# Reading mutations at an antibody interface with RelE

The target is the addiction module toxin RelE from an unclassified Candidatus Peregrinibacteria organism: MMQILITRYFLQQAKKLKRKFPHLKEDLIKNLESFVPGNEIHIKKSIFKIRIKSQDLNKGKSGGLRSYVYLYQQKNLIIPICIYFKSEQESITEKVLDFHSKKTLEEIITKIAG

The starting binder is an antibody Fv, numbered sequentially along each chain: VH: QVQLLESGGGLVQPGRSLRLSCAASGFTDGLSVIHWVRQPPGKGLEWVSGSLEEFDFVVYADSVKGRFTISRDSAKNSLHLQMNSLRVEDTALYYCAKGEPPSNVKVIFWGYPDIWGQGTMVTVSS VL: AIRMTQSPSSLSASVGDRVTITCRASQSIGSDVNWYQQKPGKAPNLLIYAATSKYSGVPSRFSGSGSGTDFTLTISSLQPEDFATYYCQQYNKAPLTFGGGTKVEIK

This is the structural model for those sequences.
Amino acid sequence: MMQILITRYFLQQAKKLKRKFPHLKEDLIKNLESFVPGNEIHIKKSIFKIRIKSQDLNKGKSGGLRSYVYLYQQKNLIIPICIYFKSEQESITEKVLDFHSKKTLEEIITKIAG
Amino acid sequence: QVQLLESGGGLVQPGRSLRLSCAASGFTDGLSVIHWVRQPPGKGLEWVSGSLEEFDFVVYADSVKGRFTISRDSAKNSLHLQMNSLRVEDTALYYCAKGEPPSNVKVIFWGYPDIWGQGTMVTVSS
Amino acid sequence: AIRMTQSPSSLSASVGDRVTITCRASQSIGSDVNWYQQKPGKAPNLLIYAATSKYSGVPSRFSGSGSGTDFTLTISSLQPEDFATYYCQQYNKAPLTFGGGTKVEIK
């Protein structure tokens, strides 16, 4: 079974989207659980860009949610790094992704330590 | 049962190097953070570093940054703390400690270290 | 780095006494505090995590409270085996930092 590690850093990003996406938690978990690496865009070392299918969006246009995630396949572990609404933000630069990645991993070190 | 064992401590002169090892027995296969925490004789605890080997990511305390580095020997399932340019104030009992998220839940928000080694003593003196 | 100011640095108490140890963080850290007990010659043992949650096997006389910047460890009725040094530790932000410790001695 896929385990999902959610940081407070990620939750802060998700909270900014909650008004537009009241079912975000449900949709996020559903899409992360069904993640298959071969169907998603591999960015670099263990990082994938995935599409989050949202029940809060109308059919038709692909202006949906995007998330970058770490995948640790040996333990069926997925760690969301960031999330954004594509209509509001076209893409994430490598520099911005690296910042989100650093914040995510720093929190994991503190959170796992205790 | 997971157990941690530190080794490599000893007496060294200032400016020299020493390499500590943290070996795990009763291994668990999972996301884990390995910490080094030191305690000078008769004094309090000081965090030295935390590492996520699976992501090649290490954070160091400011007092050791640039002098200490973490590396892993995957063949031996051990984590090493390379200590260079040692100072008298690095004298301490060095512990490794392991923390990992709970494995029995679908969504994980936290974990805590519950496994500590017995420590290895490093003495830096002329 | 977040500074953890722990007080008192030492105290003497009798068996049966109520003991209170405090930590103050230099900035708000929510509930991201652990409390450890350390006996001479031994590694620290986790007592409390998330400011208020008891670790497995910890006696009911130990309790933690607080949030934000002010945190307290309480031993409601001190026992002979509780004479040790106690440390708070924040995990809100790296670098992880410990309080200076509180040595609890028998009177």
């Amino acid at each position: 079974m896929m385990q999902i590690l959610i940081t407070r850093y990620f939750l802060q990003q998700a909270k900014k989207l909650k008004r537009k996406f009241p079912h975000l938690k449900e949709d996020l978990i559903k899409n992360l659980e069904s993640f298959v690496p071969g169907n998603e865009i591999h960015i670099k070392k263990s990082i994938f860009k995935i599409r989050i299918k949202s029940q809060d969006l109308n059919k038709g246009k692909s202006g949906g949610l995007r998330s970058y995630v770490y995948l640790y396949q040996q333990k069926n572990l997925i760690i969301p790094i960031c999330i954004y609404f594509k209509s509001e933000q076209e893409s994430i630069t490598e520099k911005v992704l690296d910042f989100h990645s650093k914040k995510t991993l720093e929190e994991i070190i503190t959170k796992i330590a205790g | 049962q997971v157990q941690l064992l530190e080794s490599g401590g000893g007496l060294v002169q200032p400016g020299r190097s020493l390499r500590l090892s943290c070996a795990a027995s009763g291994f668990t296969d999972g996301l884990s953070v390995i910490h080094w925490v030191r305690q000078p004789p008769g004094k309090g605890l000081e965090w030295v570093s935390g590492s996520l080997e699976e992501f090649d990511f290490v954070v160091y305390a400011d007092s050791v940054k640039g002098r200490f580095t973490i590396s892993r020997d995957s063949a031996k399932n051990s984590l090493h703390l390379q200590m260079n340019s040692l100072r008298v104030e690095d004298t301490a009992l060095y512990y490794c400690a392991k923390g990992e998220p709970p494995s029995n839940v679908k969504v994980i928000f936290w974990g805590y270290p519950d496994i500590w080694g017995q420590g290895t003593m490093v003495t830096v003196s002329s | 780095a977040i500074r953890m100011t722990q007080s008192p640095s030492s105290l003497s108490a009798s068996v049966g006494d109520r003991v209170t140890i405090t930590c103050r963080a230099s900035q708000s850290i929510g509930s991201d505090v652990n409390w450890y007990q350390q006996k001479p010659g031994k590694a620290p043992n986790l007592l409390i995590y998330a400011a208020t949650s008891k670790y497995s096997g910890v006696p009911s006389r130990f309790s933690g409270s607080g949030s934000g910047t002010d945190f307290t460890l309480t031993i409601s009725s001190l026992q002979p085996e509780d004479f040790a040094t106690y440390y708070c530790q924040q995990y809100n932000k790296a670098p992880l930092t410990f309080g200076g410790g509180t040595k609890v001695e028998i009177k």

Heavy-chain CDR-H2 rests on the target's C-terminal helix, around L105 and I109, and on neighbouring strands. CDR-H3 runs along target Q3 to I6 and reaches the tail, I112 to G114, while the light chain meets target R8, T110 and G114. All structures here are predicted, and every binding outcome is inferred from them rather than measured.

## Design 1

Q: Heavy-chain F109, in CDR-H3, packs against target I6 and L11. What does F109N do?

A: The modelled interaction gets stronger, and this becomes the working design. N109 gives up that packing and makes a backbone hydrogen bond to target K111. A smaller, polar residue may let the loop settle more favourably.

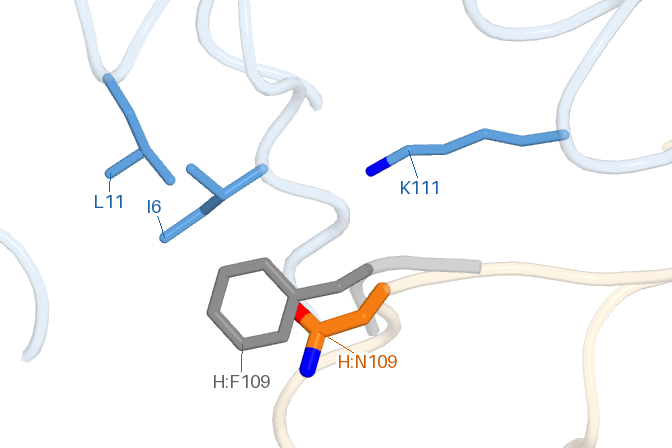
Heavy-chain F109N near target I6, L11 and K111, with the old side chain gray, the new one orange and target residues blue. Each close-up shows one of several predicted models, with close polar atoms joined by dashes; the discussion ignores those that don't recur across predictions.

## Design 2

Q: Heavy-chain H35 contacts target A113, heavy-chain F57 covers target K102, L105, E106 and I109, and heavy-chain Y112 grazes the target's tail. How do H35Y, F57R and Y112D fare together?

A: They are predicted to be strongly deleterious and are dropped. No reliable pose emerges. Replacing a ring with a charge over hydrophobic helix residues could be costly, but any of the three may be responsible.

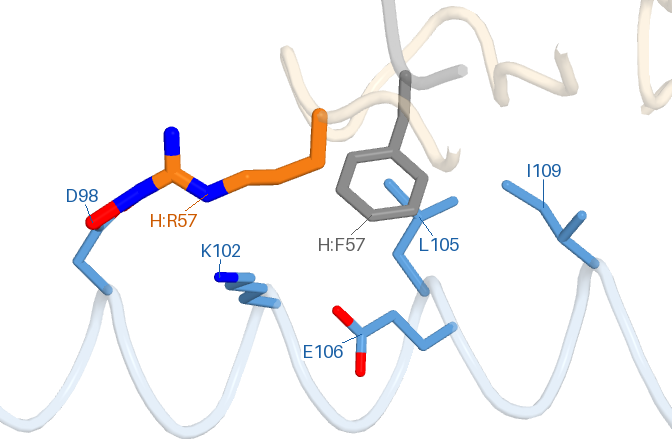
Heavy-chain F57R with target D98, K102, L105, E106 and I109.

## Design 3

Q: Heavy-chain V107 packs against target I6. Light-chain N92 brushes target R8 and T110, and light-chain L96 contacts target T110 and A113. What follows from heavy-chain V107F with light-chain N92Q and L96Y?

A: The modelled interaction gets much weaker, so the working design stays. The complex cannot be placed confidently. All three side chains grow, so crowding somewhere is plausible, though no single culprit is identified.

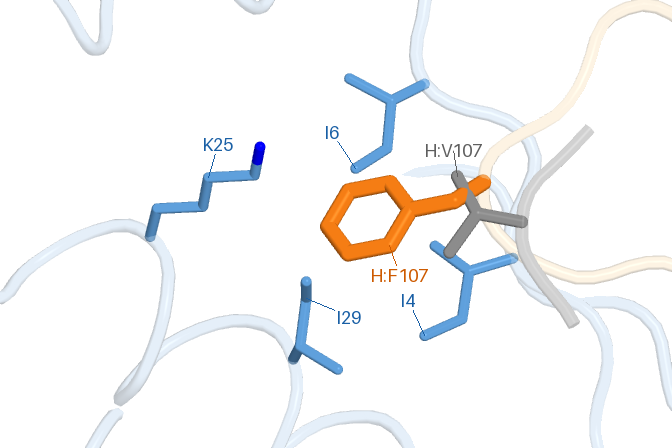
Heavy-chain V107F, laid onto the earlier pose, with target I4, I6, K25 and I29.

## Design 4

Q: Heavy-chain P102 makes a backbone hydrogen bond to target Q3. Heavy-chain I108 contacts target Q3 and L5 and pairs backbones with target I4 and I6. What if P102T and I108V accompany light-chain L96M, beside target T110 and A113?

A: The set is predicted to be neutral and is not kept. T102 loses steady contact, V108 retains its packing and the bond to target I4, and M96 keeps the same neighbours. Similar hydrophobic side chains apparently do similar work here.

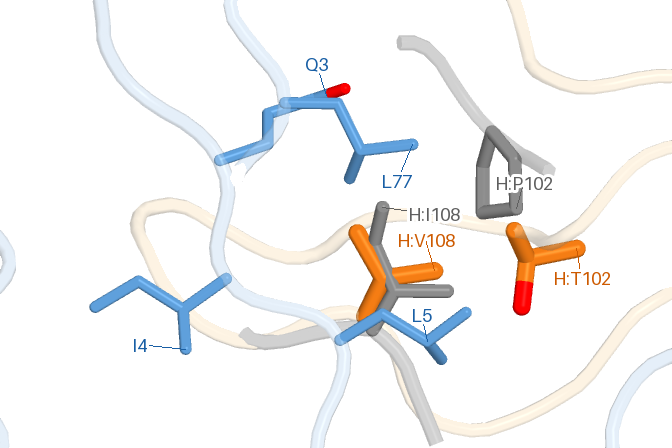
Heavy-chain I108V and P102T with target Q3, I4, L5 and L77.

## Design 5

Q: Heavy-chain K106 forms a salt bridge with target E33 and pairs backbones with target I4. What is the effect of K106Q?

A: The modelled interaction barely changes, and lysine stays. Q106 loses the bridge and pairs with target I6 instead. The charge seems dispensable, perhaps because backbone bonding does not need it.

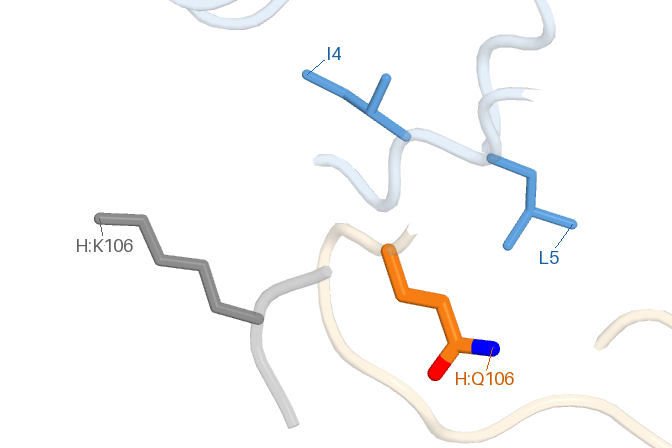
Heavy-chain K106Q with target I4 and L5, the old binder laid onto the new pose.

## Design 6

Q: Heavy-chain T28 has no steady contact, heavy-chain L52 packs against target L105, I108 and I109, and heavy-chain G99 skims target I112. What do T28S, L52I and G99V do?

A: Predicted to be beneficial, all three enter the working design. I52 keeps the same hydrophobic partners, while S28 and V99 make only glancing contacts. Heavy-chain G30 gains a backbone hydrogen bond and heavy-chain E54 a salt bridge, both to target K75. Heavy-chain H35 gains packing on target I109, though some tail contacts disappear. The gain may reflect a resettled interface, and no one mutation can claim it.

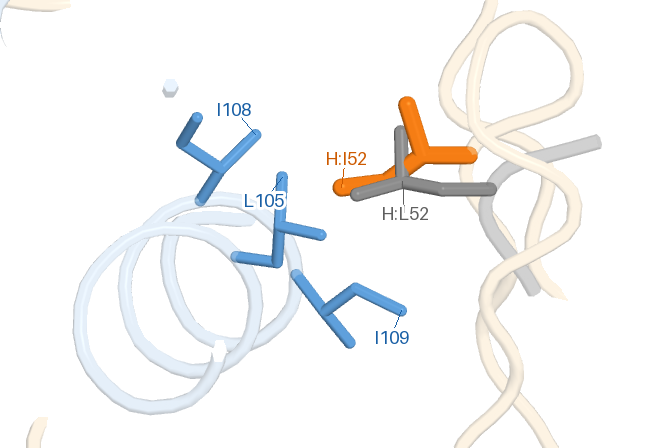
Heavy-chain L52I with target L105, I108 and I109.

## Design 7

Q: Heavy-chain I108 lies along target Q3 to L5, while heavy-chain G111 and P113 lightly touch the target's tail. How does the combination I108V, G111R and P113K compare?

A: It leaves the modelled interaction about the same and is set aside. V108 only grazes target I4 and I6, and heavy-chain V105 loses its bond to target Q3. Neither new positive charge finds a steady partner. The contacts do not explain why the losses cost so little.

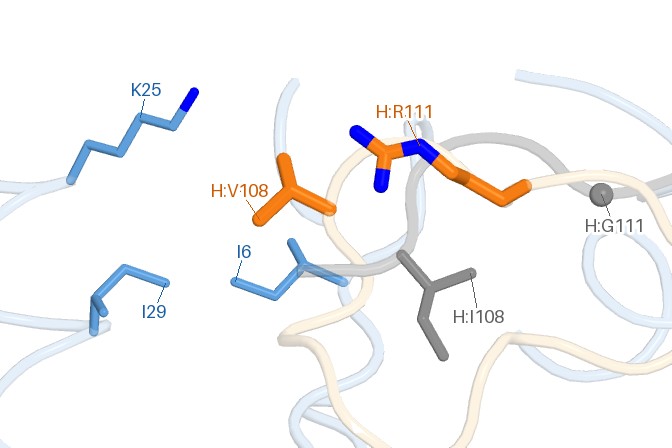
Heavy-chain I108V and G111R with target I6, K25 and I29, the old binder laid onto the new pose.

## Design 8

Q: Heavy-chain D29 brushes target K75, heavy-chain F57 covers the target helix, and heavy-chain K106 bridges to target E33. What happens with D29L, F57H and K106D?

A: The modelled interaction gets far weaker, and none is kept. No convincing pose remains. Histidine offers the helix a more polar ring, and aspartate could repel target E33, but these possibilities are not separated.

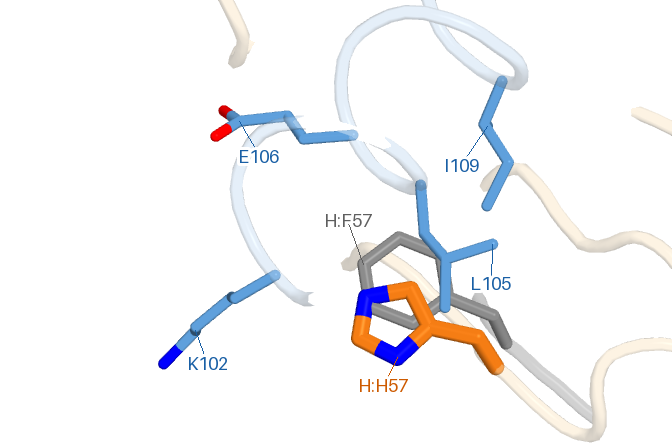
Heavy-chain F57H with target K102, L105, E106 and I109.

## Design 9

Q: Heavy-chain D114, in CDR-H3, has no steady target contact. What does D114T do?

A: The mutation is predicted to be beneficial and is carried forward. T114 just touches target A113. Light-chain D32 gains a salt bridge to target K111, while heavy-chain K106 loses its bridge to target E33. Removing a negative charge near the target's terminal carboxylate may ease repulsion.

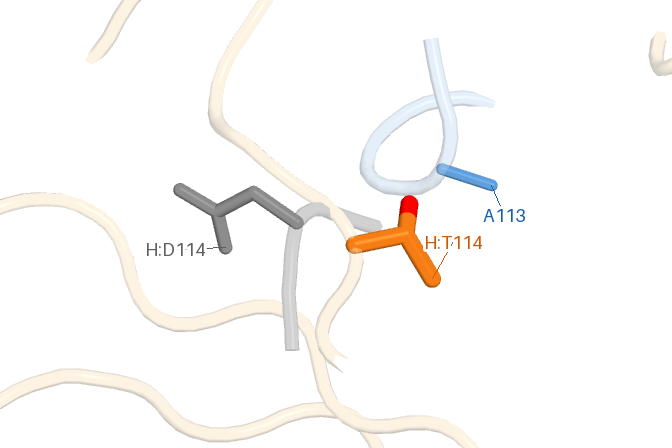
Heavy-chain D114T with target A113.

## Design 10

Q: Heavy-chain I52, in CDR-H2, sits against target L105, I108 and I109. How does I52K fare?

A: This single change is predicted to be severely deleterious, so isoleucine stays. No dependable pose is found. Leucine and isoleucine both suit this hydrophobic patch, whereas lysine would probably bury a charge without a partner.

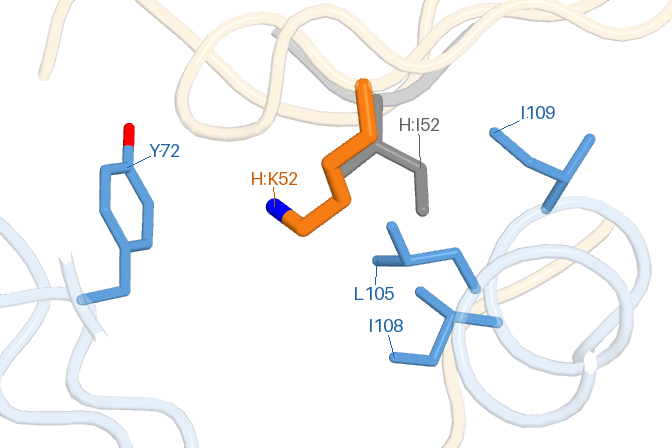
Heavy-chain I52K with target Y72, L105, I108 and I109.

## Design 11

Q: Light-chain K93, in CDR-L3, grazes target T110. What comes of K93R?

A: The predicted effect is neutral, leaving the working design unchanged. R93 makes the same faint contact, and light-chain Y91 picks up target G114. Exchanging positive residues at the interface edge probably matters little.

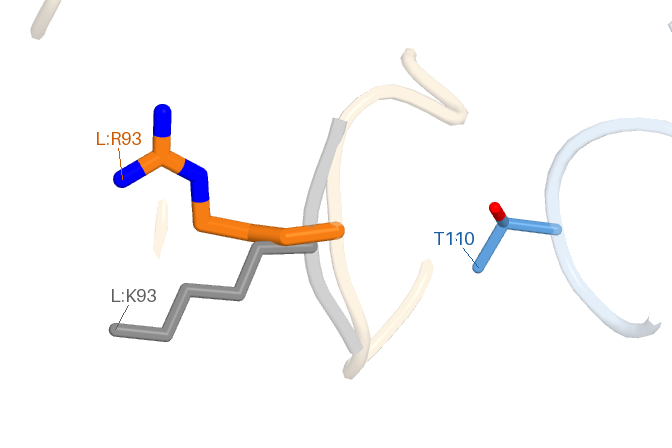
Light-chain K93R with target T110.

## Design 12

Q: Heavy-chain F57 packs against target K102, L105, E106 and I109. What does F57W change?

A: The modelled interaction gets weaker, and phenylalanine is retained. W57 touches the same four residues, so contacts alone do not explain the loss. Its larger ring may fit the helix surface less well.

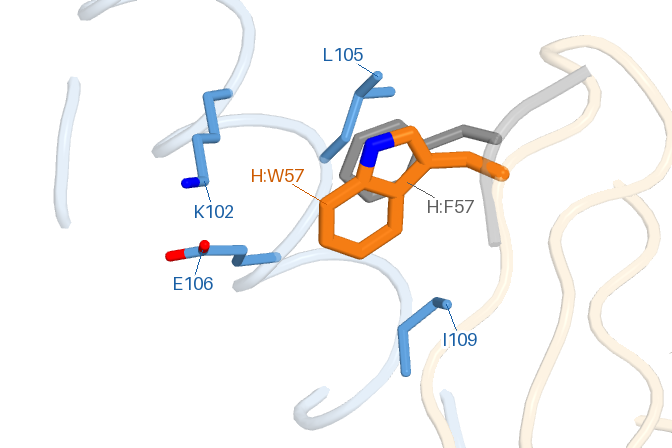
Heavy-chain F57W with target K102, L105, E106 and I109.

## Design 13

Q: Heavy-chain E54 packs against target Y72, heavy-chain V107 now skims target I4, and light-chain N92 makes a backbone hydrogen bond to target K111. What do heavy-chain E54G and V107F do alongside light-chain N92D?

A: The modelled interaction gets stronger, making this the working design. G54 bonds through its backbone to target Y72, F107 packs against target I6, L11, K25 and I29, and D92 adds a salt bridge to target K111. Heavy-chain K106 shifts its backbone pairing from target I4 to I6, and contacts with target Q3 and I79 are lost.

Added hydrophobic packing and charge pairing could both help, but neither is isolated. V107F also appears in Design 3, so its value may depend on the accompanying mutations.

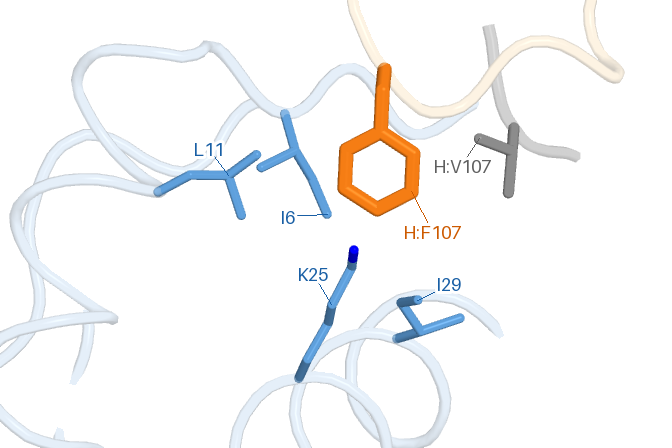
Heavy-chain V107F with target I6, L11, K25 and I29, the old binder laid onto the new pose.

## Design 14

Q: Heavy-chain F55, in CDR-H2, contacts target Y70, Y72 and L105. What is the result of F55T?

A: Predicted to be deleterious, it is not adopted. T55 retains only target Y72, although heavy-chain L31 gains target L5. Threonine is probably too small to span strand and helix as the ring does.

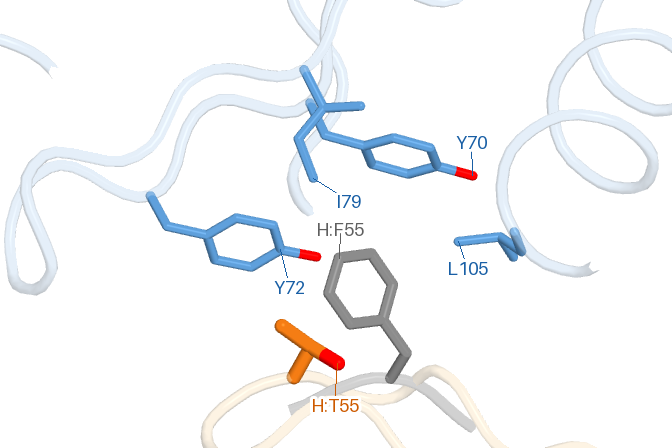
Heavy-chain F55T with target Y70, Y72, I79 and L105.

## The final design and what the target wants

Design 13 is the best overall: VH: QVQLLESGGGLVQPGRSLRLSCAASGFSDGLSVIHWVRQPPGKGLEWVSGSIEGFDFVVYADSVKGRFTISRDSAKNSLHLQMNSLRVEDTALYYCAKVEPPSNVKFINWGYPTIWGQGTMVTVSS VL: AIRMTQSPSSLSASVGDRVTITCRASQSIGSDVNWYQQKPGKAPNLLIYAATSKYSGVPSRFSGSGSGTDFTLTISSLQPEDFATYYCQQYDKAPLTFGGGTKVEIK

It carries heavy-chain T28S, L52I, E54G, G99V, V107F, F109N and D114T, plus light-chain N92D. Its modelled interaction is far stronger than the starting one, and its predicted interface is moderately confident.

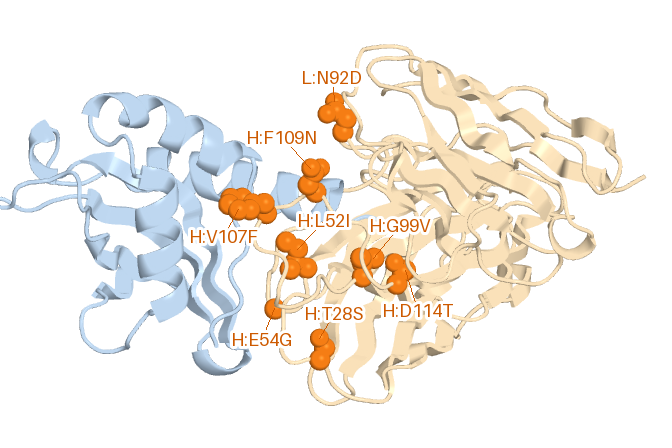
The whole final complex, with the target pale blue, the binder pale orange and side chains that differ from the start as orange spheres.

The predictions favor hydrophobic cover for target L105, I108, I109, Y70 and Y72: an aliphatic residue at heavy-chain 52 and phenylalanines at heavy-chain 55 and 57. They also favor asparagine over phenylalanine at heavy-chain 109, which ends up hydrogen-bonding to target R8, and threonine over aspartate at heavy-chain 114, beside the target's tail.

With less direct support, they favor an aromatic residue at heavy-chain 107 against target I6, L11, K25 and I29, and acidic residues at light-chain 32 and 92 facing target R8 and K111. The salt bridge to target E33 appears optional.

The predictions argue against lysine at heavy-chain 52, shrinking the ring at heavy-chain 55 to threonine, and enlarging the one at heavy-chain 57 to tryptophan.